Mutating a minibinder against a TIGR03067 domain-containing protein

The target is a TIGR03067 domain-containing protein from Spirochaetia.

Target sequence: MGGGPQSDQETPLVPVPESLEERYLGHWSQGEDSECSISLIIERNDAGELTFRLSGARTAVSGHANATEQWIYLDEVASANFDASAGVLVFRNQGGPDNEPAISECDEKVIVLVPGKR

Starting binder: LRRRLRRRLRRRLRRRLFRILMKILIKKGVDINPNLFEVIKKFLTKFAKAILDGKLGEENFEEIMDEAVKDHPDVDKDENIANFRELFRELQQ

Predicted complex (target, then binder):
Amino acid sequence: MGGGPQSDQETPLVPVPESLEERYLGHWSQGEDSECSISLIIERNDAGELTFRLSGARTAVSGHANATEQWIYLDEVASANFDASAGVLVFRNQGGPDNEPAISECDEKVIVLVPGKR
Amino acid sequence: LRRRLRRRLRRRLRRRLFRILMKILIKKGVDINPNLFEVIKKFLTKFAKAILDGKLGEENFEEIMDEAVKDHPDVDKDENIANFRELFRELQQ
């Protein structure tokens, strides 16, 4: 998987949901500044729907993802901001209404995820 | 035992409602920011609980929305939240 898709083409006339989703596709893992082990895989299923698989040291959760231009929402359990200038996902590991963070063994509330690690 | 099952059913219902609502909002072109995301999660947690407890007709959805937005006052001014409040008022009539 060399380099990933590097399309500079913009579709100016109509929102293009697939181009919004493509920035999130792939494998993401914690950067050097984080002490937590986090892996996030974002893929399309056979129906073309965006899915995720989120893993920590002892936690694994999967489901459906919903993407906007700046955010990807992993079901109701987590969210990440796409930072286009840095090419990273700023993952928010904050608790939901039940006060359970998505990766409960990780004390960090915000983790930068970088592409390409497996 | 019974509490563990009820909690699992609530989470499953909330997830299903969440997926439906997110699809609707994205189709409408709503820019879902993290504060709106948190409000939606809080609201649907209480909404799903009301359904499973059989108390949907007894709940005041304006109060549930008020609690969901209390830490996010800018979300309470959001047009989509106003539309949800109006929808729930119609459903309670």

Every structure and binding outcome here is computed, and none has been measured.

Round 1. The starting binder is the first reference, and p.Arg15Lys/p.Ile32Thr alters two of its contacts. Arg15, in helix 1, rests against target Asp75 and Glu76, salt-bridging the latter, while loop residue Ile32 packs and makes a backbone hydrogen bond with target Tyr73. The variant ranks far lower, with no reliable pose. Losing arginine's broad charged tip or isoleucine's hydrophobic bulk could each be responsible.

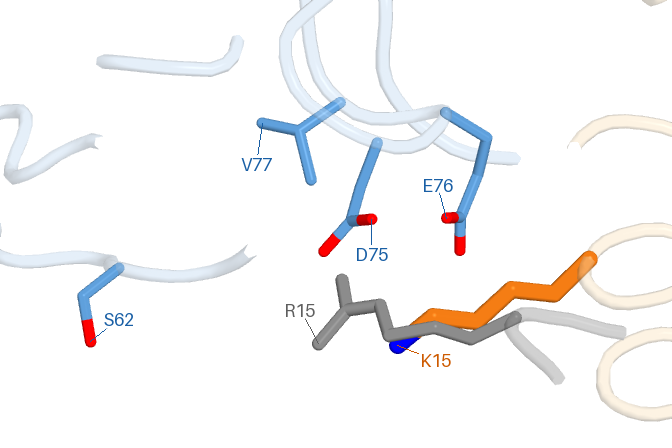
p.Arg15Lys near target Asp75 and Glu76, with the old side chain gray, the new one orange and target residues blue. Each close-up shows one of several predicted models, with close polar atoms joined by dashes; the discussion ignores those that don't recur across predictions.

Round 2. Both mutations in p.Arg10Glu/p.Phe18Tyr sit in helix 1, where Arg10 grazes target Asp98 and Phe18 lies against target Asp75 and Glu76. The result is a predicted loss. Tyr18 keeps the packing and adds a hydrogen bond to Asp75's backbone, while Glu10 has no stable partner. Negative charge near an acidic surface may be the problem, or the hydroxyl may fit poorly.

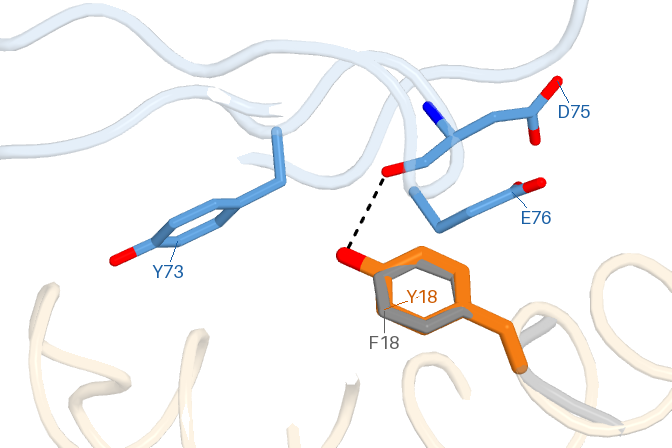
p.Phe18Tyr with target Tyr73, Asp75 and Glu76.

Round 3. Next is p.Lys41Asn/p.Glu67Asp. Lys41, in helix 2, leans on target Glu76 and Pro97; Glu67, in helix 3, has no lasting target contact. This pair ranks far higher and becomes the reference. Asn41 hydrogen-bonds to the backbone of target Glu76 and Gly95 and packs against Gly96 and Pro97. Binder Ile26 also picks up target Thr68 and Tyr73, and binder Arg15 reaches Ser62's backbone. Since Asp67 makes no contact, the likelier cause is a short amide suiting exposed backbone.

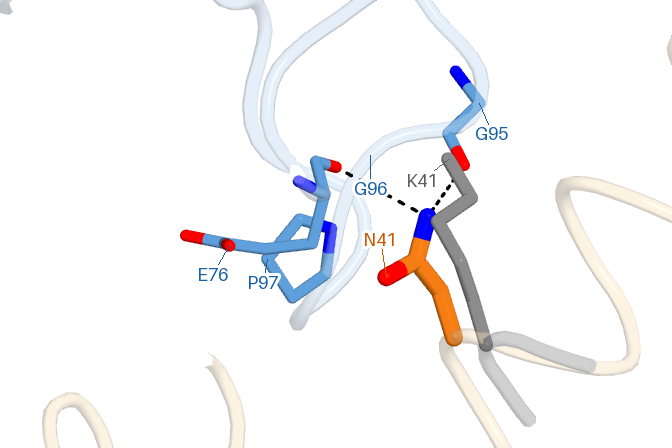
p.Lys41Asn with target Glu76, Gly95, Gly96 and Pro97.

Round 4. In p.Arg19Leu/p.Pro34Glu, Arg19 of helix 1 touches target His64 and salt-bridges Asp75, and Pro34 of helix 2 sits against target Trp71 and Arg92. By the model, the variant is far less likely to bind, and no dependable pose emerges. Leucine cannot form the salt bridge, a plausible cause, though Glu34 may contribute.

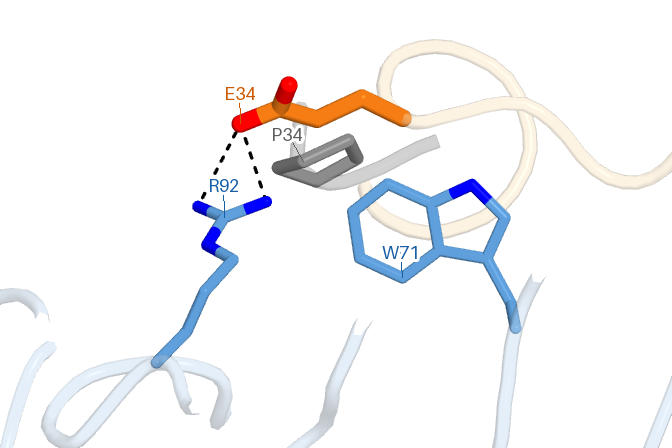
p.Pro34Glu with target Trp71 and Arg92.

Round 5. The mutations are p.Met22Ser/p.Thr45Gln. Met22, in helix 1, contacts target Tyr73, and Thr45, in helix 2, brushes target Pro97 and Asp98. The design ranks worse. Gln45 gains a hydrogen bond to Asp98, but Ser22 only skims target Asn66, and binder Arg14 leaves Pro97. Serine is probably too small and polar to cover the tyrosine ring.

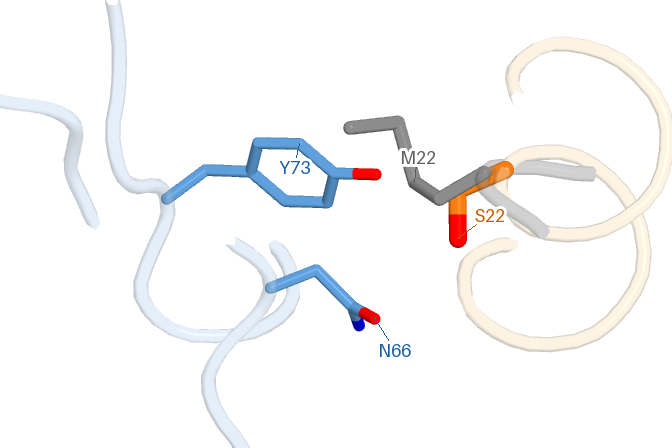
p.Met22Ser with target Asn66 and Tyr73.

Round 6. A single mutation, p.Leu87Ala, trims a helix 4 residue with no regular target contact. The variant is predicted to bind better and is carried forward. Ala87 also stays clear of the target, and binder Glu38 loses its contact with target Gly95. The contacts do not explain the gain.

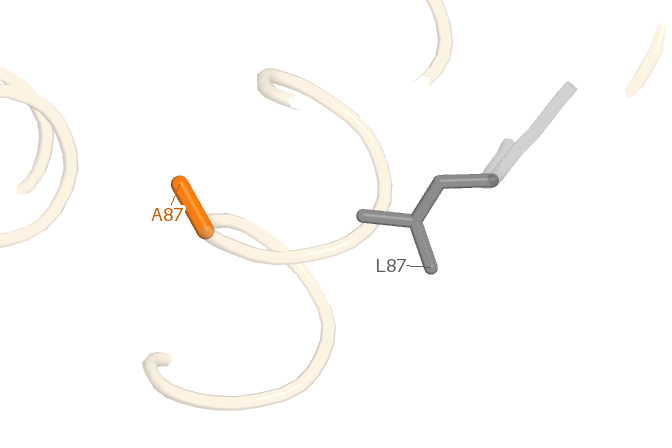
p.Leu87Ala, with the old binder laid onto the new pose and no target residue near enough to draw.

Round 7. With p.Met22Ile/p.Asp31Glu, the old residues are Met22, now against target Asn66 and Tyr73, and loop residue Asp31, which hardly reaches target Trp71. This ranks higher and takes over as the reference. Ile22 keeps both partners, and the longer Glu31 hydrogen-bonds to Trp71. Stiffer hydrophobic packing or the added bond could account for the gain.

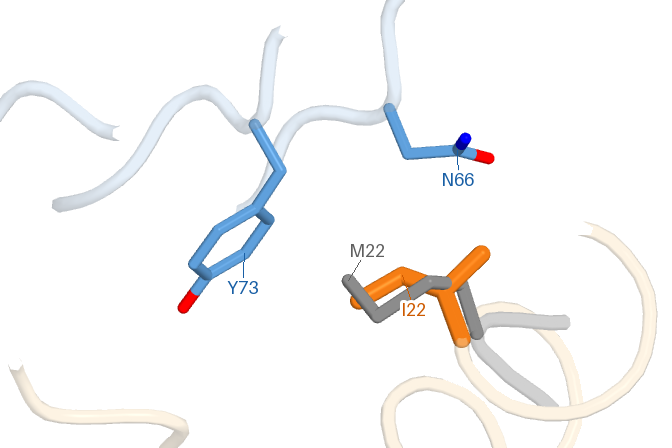
p.Met22Ile with target Asn66 and Tyr73.

Round 8. In helix 1, p.Lys23Arg replaces a lysine that just grazes target Asn66. The ranking is essentially unchanged, so Lys23 stays. Arg23 finds no steady partner, suggesting that this position matters little to the interface.

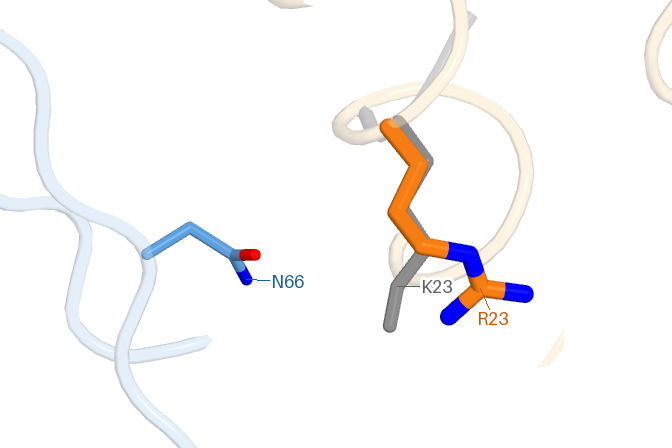
p.Lys23Arg with target Asn66.

Round 9. Two starting residues return in p.Ile22Met/p.Asn41Lys. Ile22 covers target Asn66 and Tyr73, and Asn41 bonds to the backbone of target Glu76 and Gly95. A large predicted loss follows. Met22 misses Tyr73, Lys41 keeps only the Gly95 bond, and binder Arg15, Ile26 and Pro34 each lose a contact. The longer, floppier side chains seem to seat the binder less well, though their effects cannot be separated.

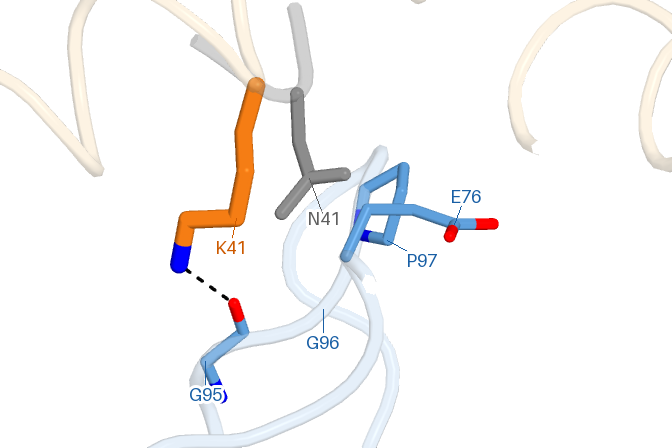
p.Asn41Lys with target Glu76, Gly95, Gly96 and Pro97.

Round 10. Helix 2 receives p.Phe37Tyr/p.Asn41Glu. Phe37 nestles among target Tyr73, Glu76, Val77, Ala78, Ser79 and Gly95, beside Asn41's backbone bonds. The variant ranks far worse and cannot be placed with confidence. A hydroxyl may crowd Phe37's site, and glutamate both lacks asparagine's hydrogen-bond donor and brings negative charge near Glu76.

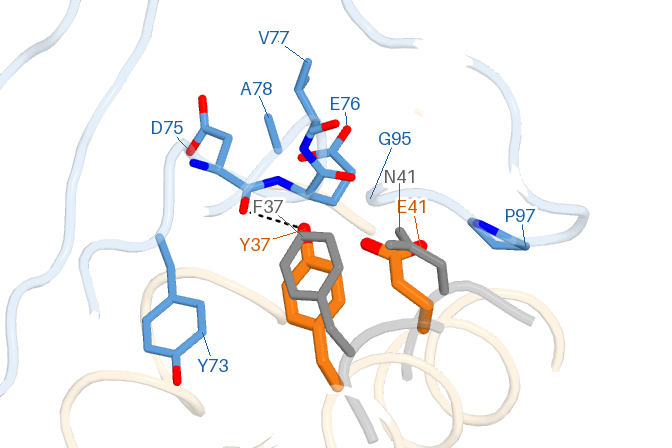
p.Phe37Tyr/p.Asn41Glu with target Tyr73, Glu76, Val77, Ala78 and Gly95.

Round 11. In p.Asn41His/p.Lys42Ile, the asparagine bridging target Glu76 and Gly95 changes along with a neighbor that has no stable contact. Binding is predicted to be much worse. His41 bonds to the backbone of Gly95 and Gly96 but loses Glu76, and Ile42 remains unengaged. Binder Arg14 also lets go of target Pro97 and Asp98. The ring may be too bulky for asparagine's spot.

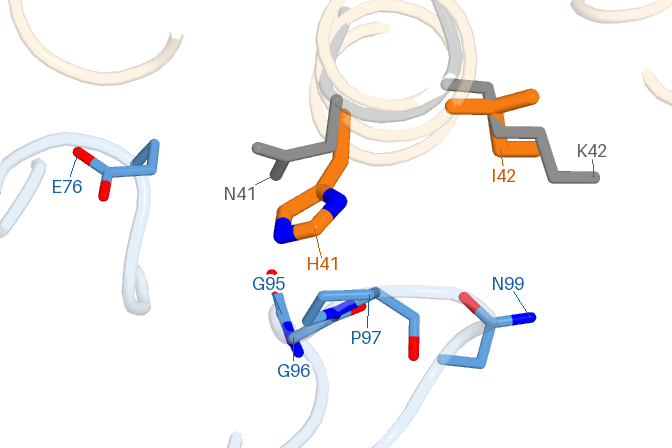
p.Asn41His/p.Lys42Ile with target Glu76, Gly95, Gly96 and Pro97.

Round 12. On its own, p.Phe18Arg swaps the ring lying on target Asp75 and Glu76 for a positive charge. It ranks far lower, without a trustworthy pose. Although both partners are acidic, this spot apparently needs a flat, nonpolar surface more than another charge.

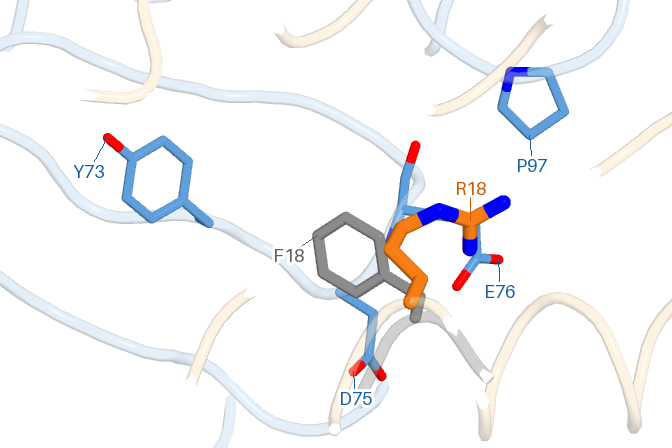
p.Phe18Arg, laid onto the reference pose, with target Tyr73, Asp75, Glu76 and Pro97.

Round 13. Two conservative swaps make up p.Arg19Lys/p.Asn41Gln. Arg19 contacts target His64 and Asp75, while Asn41 links target Glu76 and Gly95. The model finds this design much less likely to bind. Lys19 keeps the Asp75 salt bridge, but Gln41 bonds to the backbone of Glu76 and Val77, missing Gly95. The pose shifts, with binder Arg14 losing target Pro97 and Asp98, and binder Ile22 losing Tyr73. Glutamine's extra carbon may push the binder out of register, though Lys19 could share the blame.

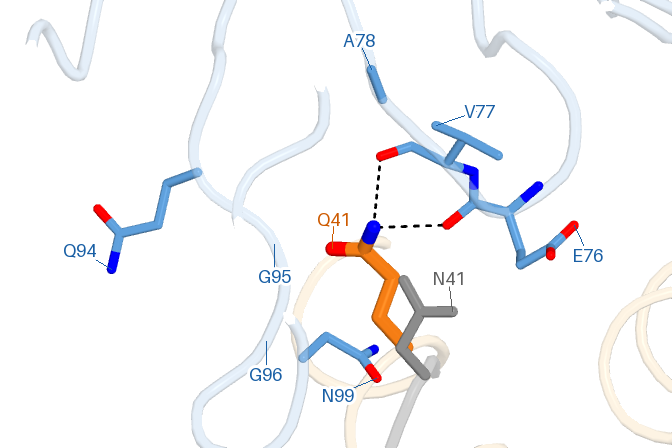
p.Asn41Gln with target Glu76, Val77, Gly95 and Gly96.

Round 14. The loop mutation p.Asn33Asp alters a residue in faint contact with target Trp71. It ranks about level, and the reference stands. Asp33 touches Trp71 just as lightly, so the charge probably has little to act on.

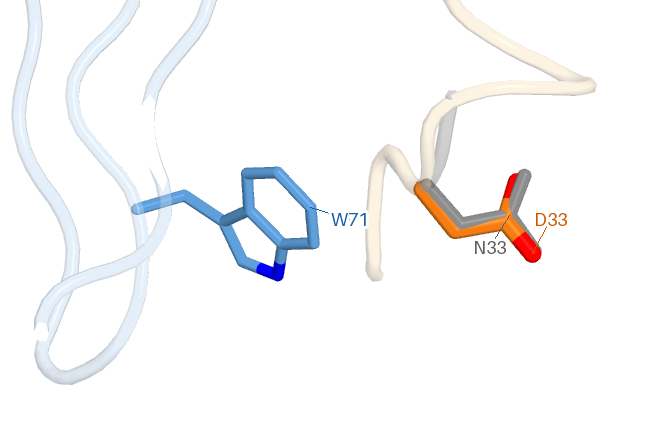
p.Asn33Asp with target Trp71.

Round 15. In p.Glu31Pro/p.Lys42Arg, Glu31 is the loop residue hydrogen-bonded to target Trp71, and Lys42 has no steady partner. The prediction barely moves, and neither mutation is kept. Neither new residue holds a contact, so the Trp71 bond looks dispensable, hinting that Ile22 mattered more in round 7.

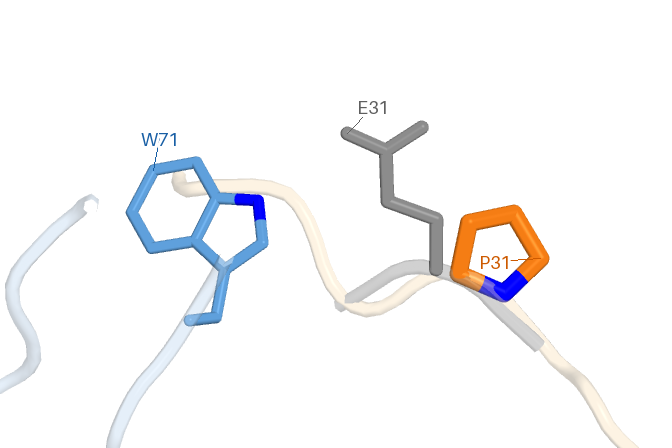
p.Glu31Pro with target Trp71.

Round 16. Here p.Phe18Ile/p.Glu31Asn changes the ring against target Asp75 and Glu76 and the glutamate bonded to target Trp71. The outcome is a large predicted loss. Both new residues keep those contacts, but binder Arg14 loses its salt bridge to target Asp98. Since position 31 tolerated proline, the likelier cause is branched isoleucine standing in poorly for a flat ring.

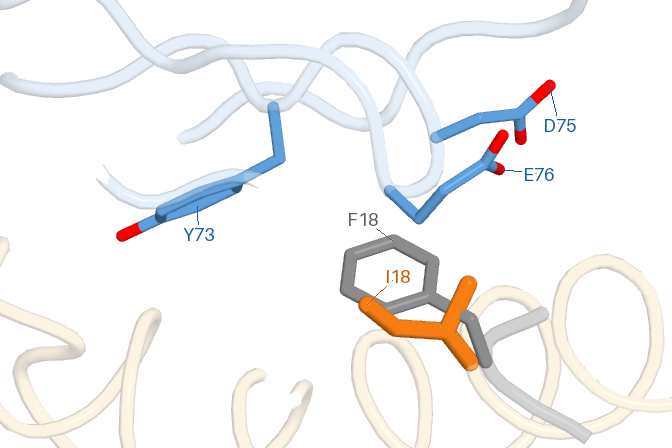
p.Phe18Ile with target Tyr73, Asp75 and Glu76.

Round 17. The helix 2 proline against target Trp71 and Arg92 changes in p.Pro34Asp. The variant ranks much the same, so Pro34 remains. Asp34 gives up Trp71 and salt-bridges Arg92, perhaps an even trade. This tolerance of an acid points toward Leu19 as the trouble in round 4.

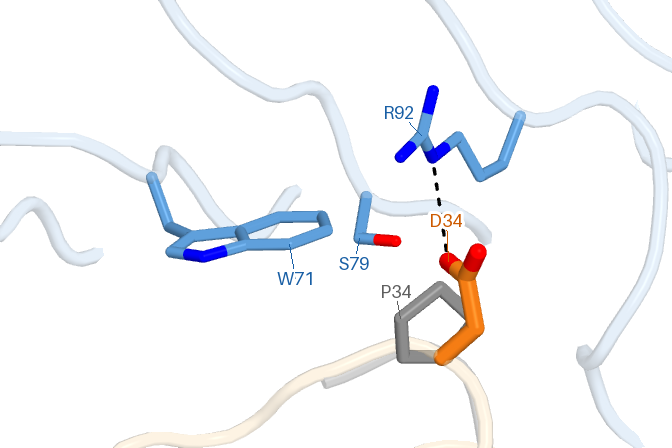
p.Pro34Asp with target Trp71, Ser79 and Arg92.

Round 18. Two helix 1 arginines are replaced in p.Arg14Asp/p.Arg15Ile. Arg14 lies on target Pro97 and salt-bridges Asp98; Arg15 salt-bridges target Asp75 and Glu76 and bonds to Ser62's backbone. The design ranks far worse. Asp14 loses contact and Ile15 keeps only packing on Glu76. Binder Arg10 and Arg11 form new salt bridges to Asp98, but these apparently cannot replace the original pairings.

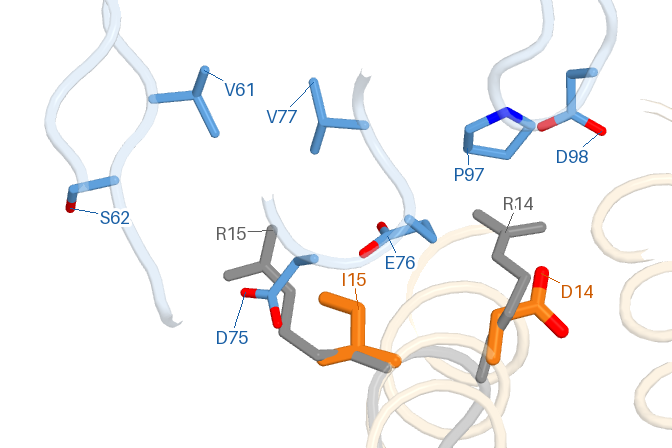
p.Arg14Asp/p.Arg15Ile with target Ser62, Asp75, Glu76, Pro97 and Asp98.

The best design is the reference from round 7, carrying p.Met22Ile/p.Asp31Glu/p.Lys41Asn/p.Glu67Asp/p.Leu87Ala. It ranks far higher than the start, with a confidently predicted interface.

Final binder: LRRRLRRRLRRRLRRRLFRILIKILIKKGVEINPNLFEVINKFLTKFAKAILDGKLGEENFEEIMDDAVKDHPDVDKDENIANFREAFRELQQ

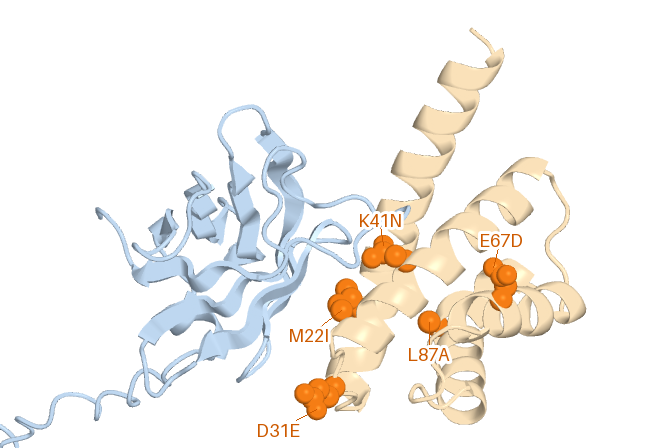
The final complex, with the target pale blue, the binder pale orange and side chains differing from the start as orange spheres.

For this target, the predictions favor arginines at binder positions 14, 15 and 19, facing the acidic loop residues Asp98, Glu76 and Asp75, with phenylalanine among them at 18. They favor hydrophobic cover for target Tyr73 from binder Ile22, Ile26, Ile32 and Phe37. At binder position 41 they favor asparagine, whose short amide links the backbone of target Glu76 and Gly95. Every variant with another residue there ranks far lower than its Asn41 counterpart, although each also differs at a second position.

Binder positions 23, 31, 33, 34 and 42 appear more forgiving. The changes to avoid, by these predictions, are stripping positive charge from helix 1's contact face, replacing Phe18, shrinking position 22 to a small polar residue and lengthening position 41. An extra hydrogen bond alone is a poor guide to a predicted gain.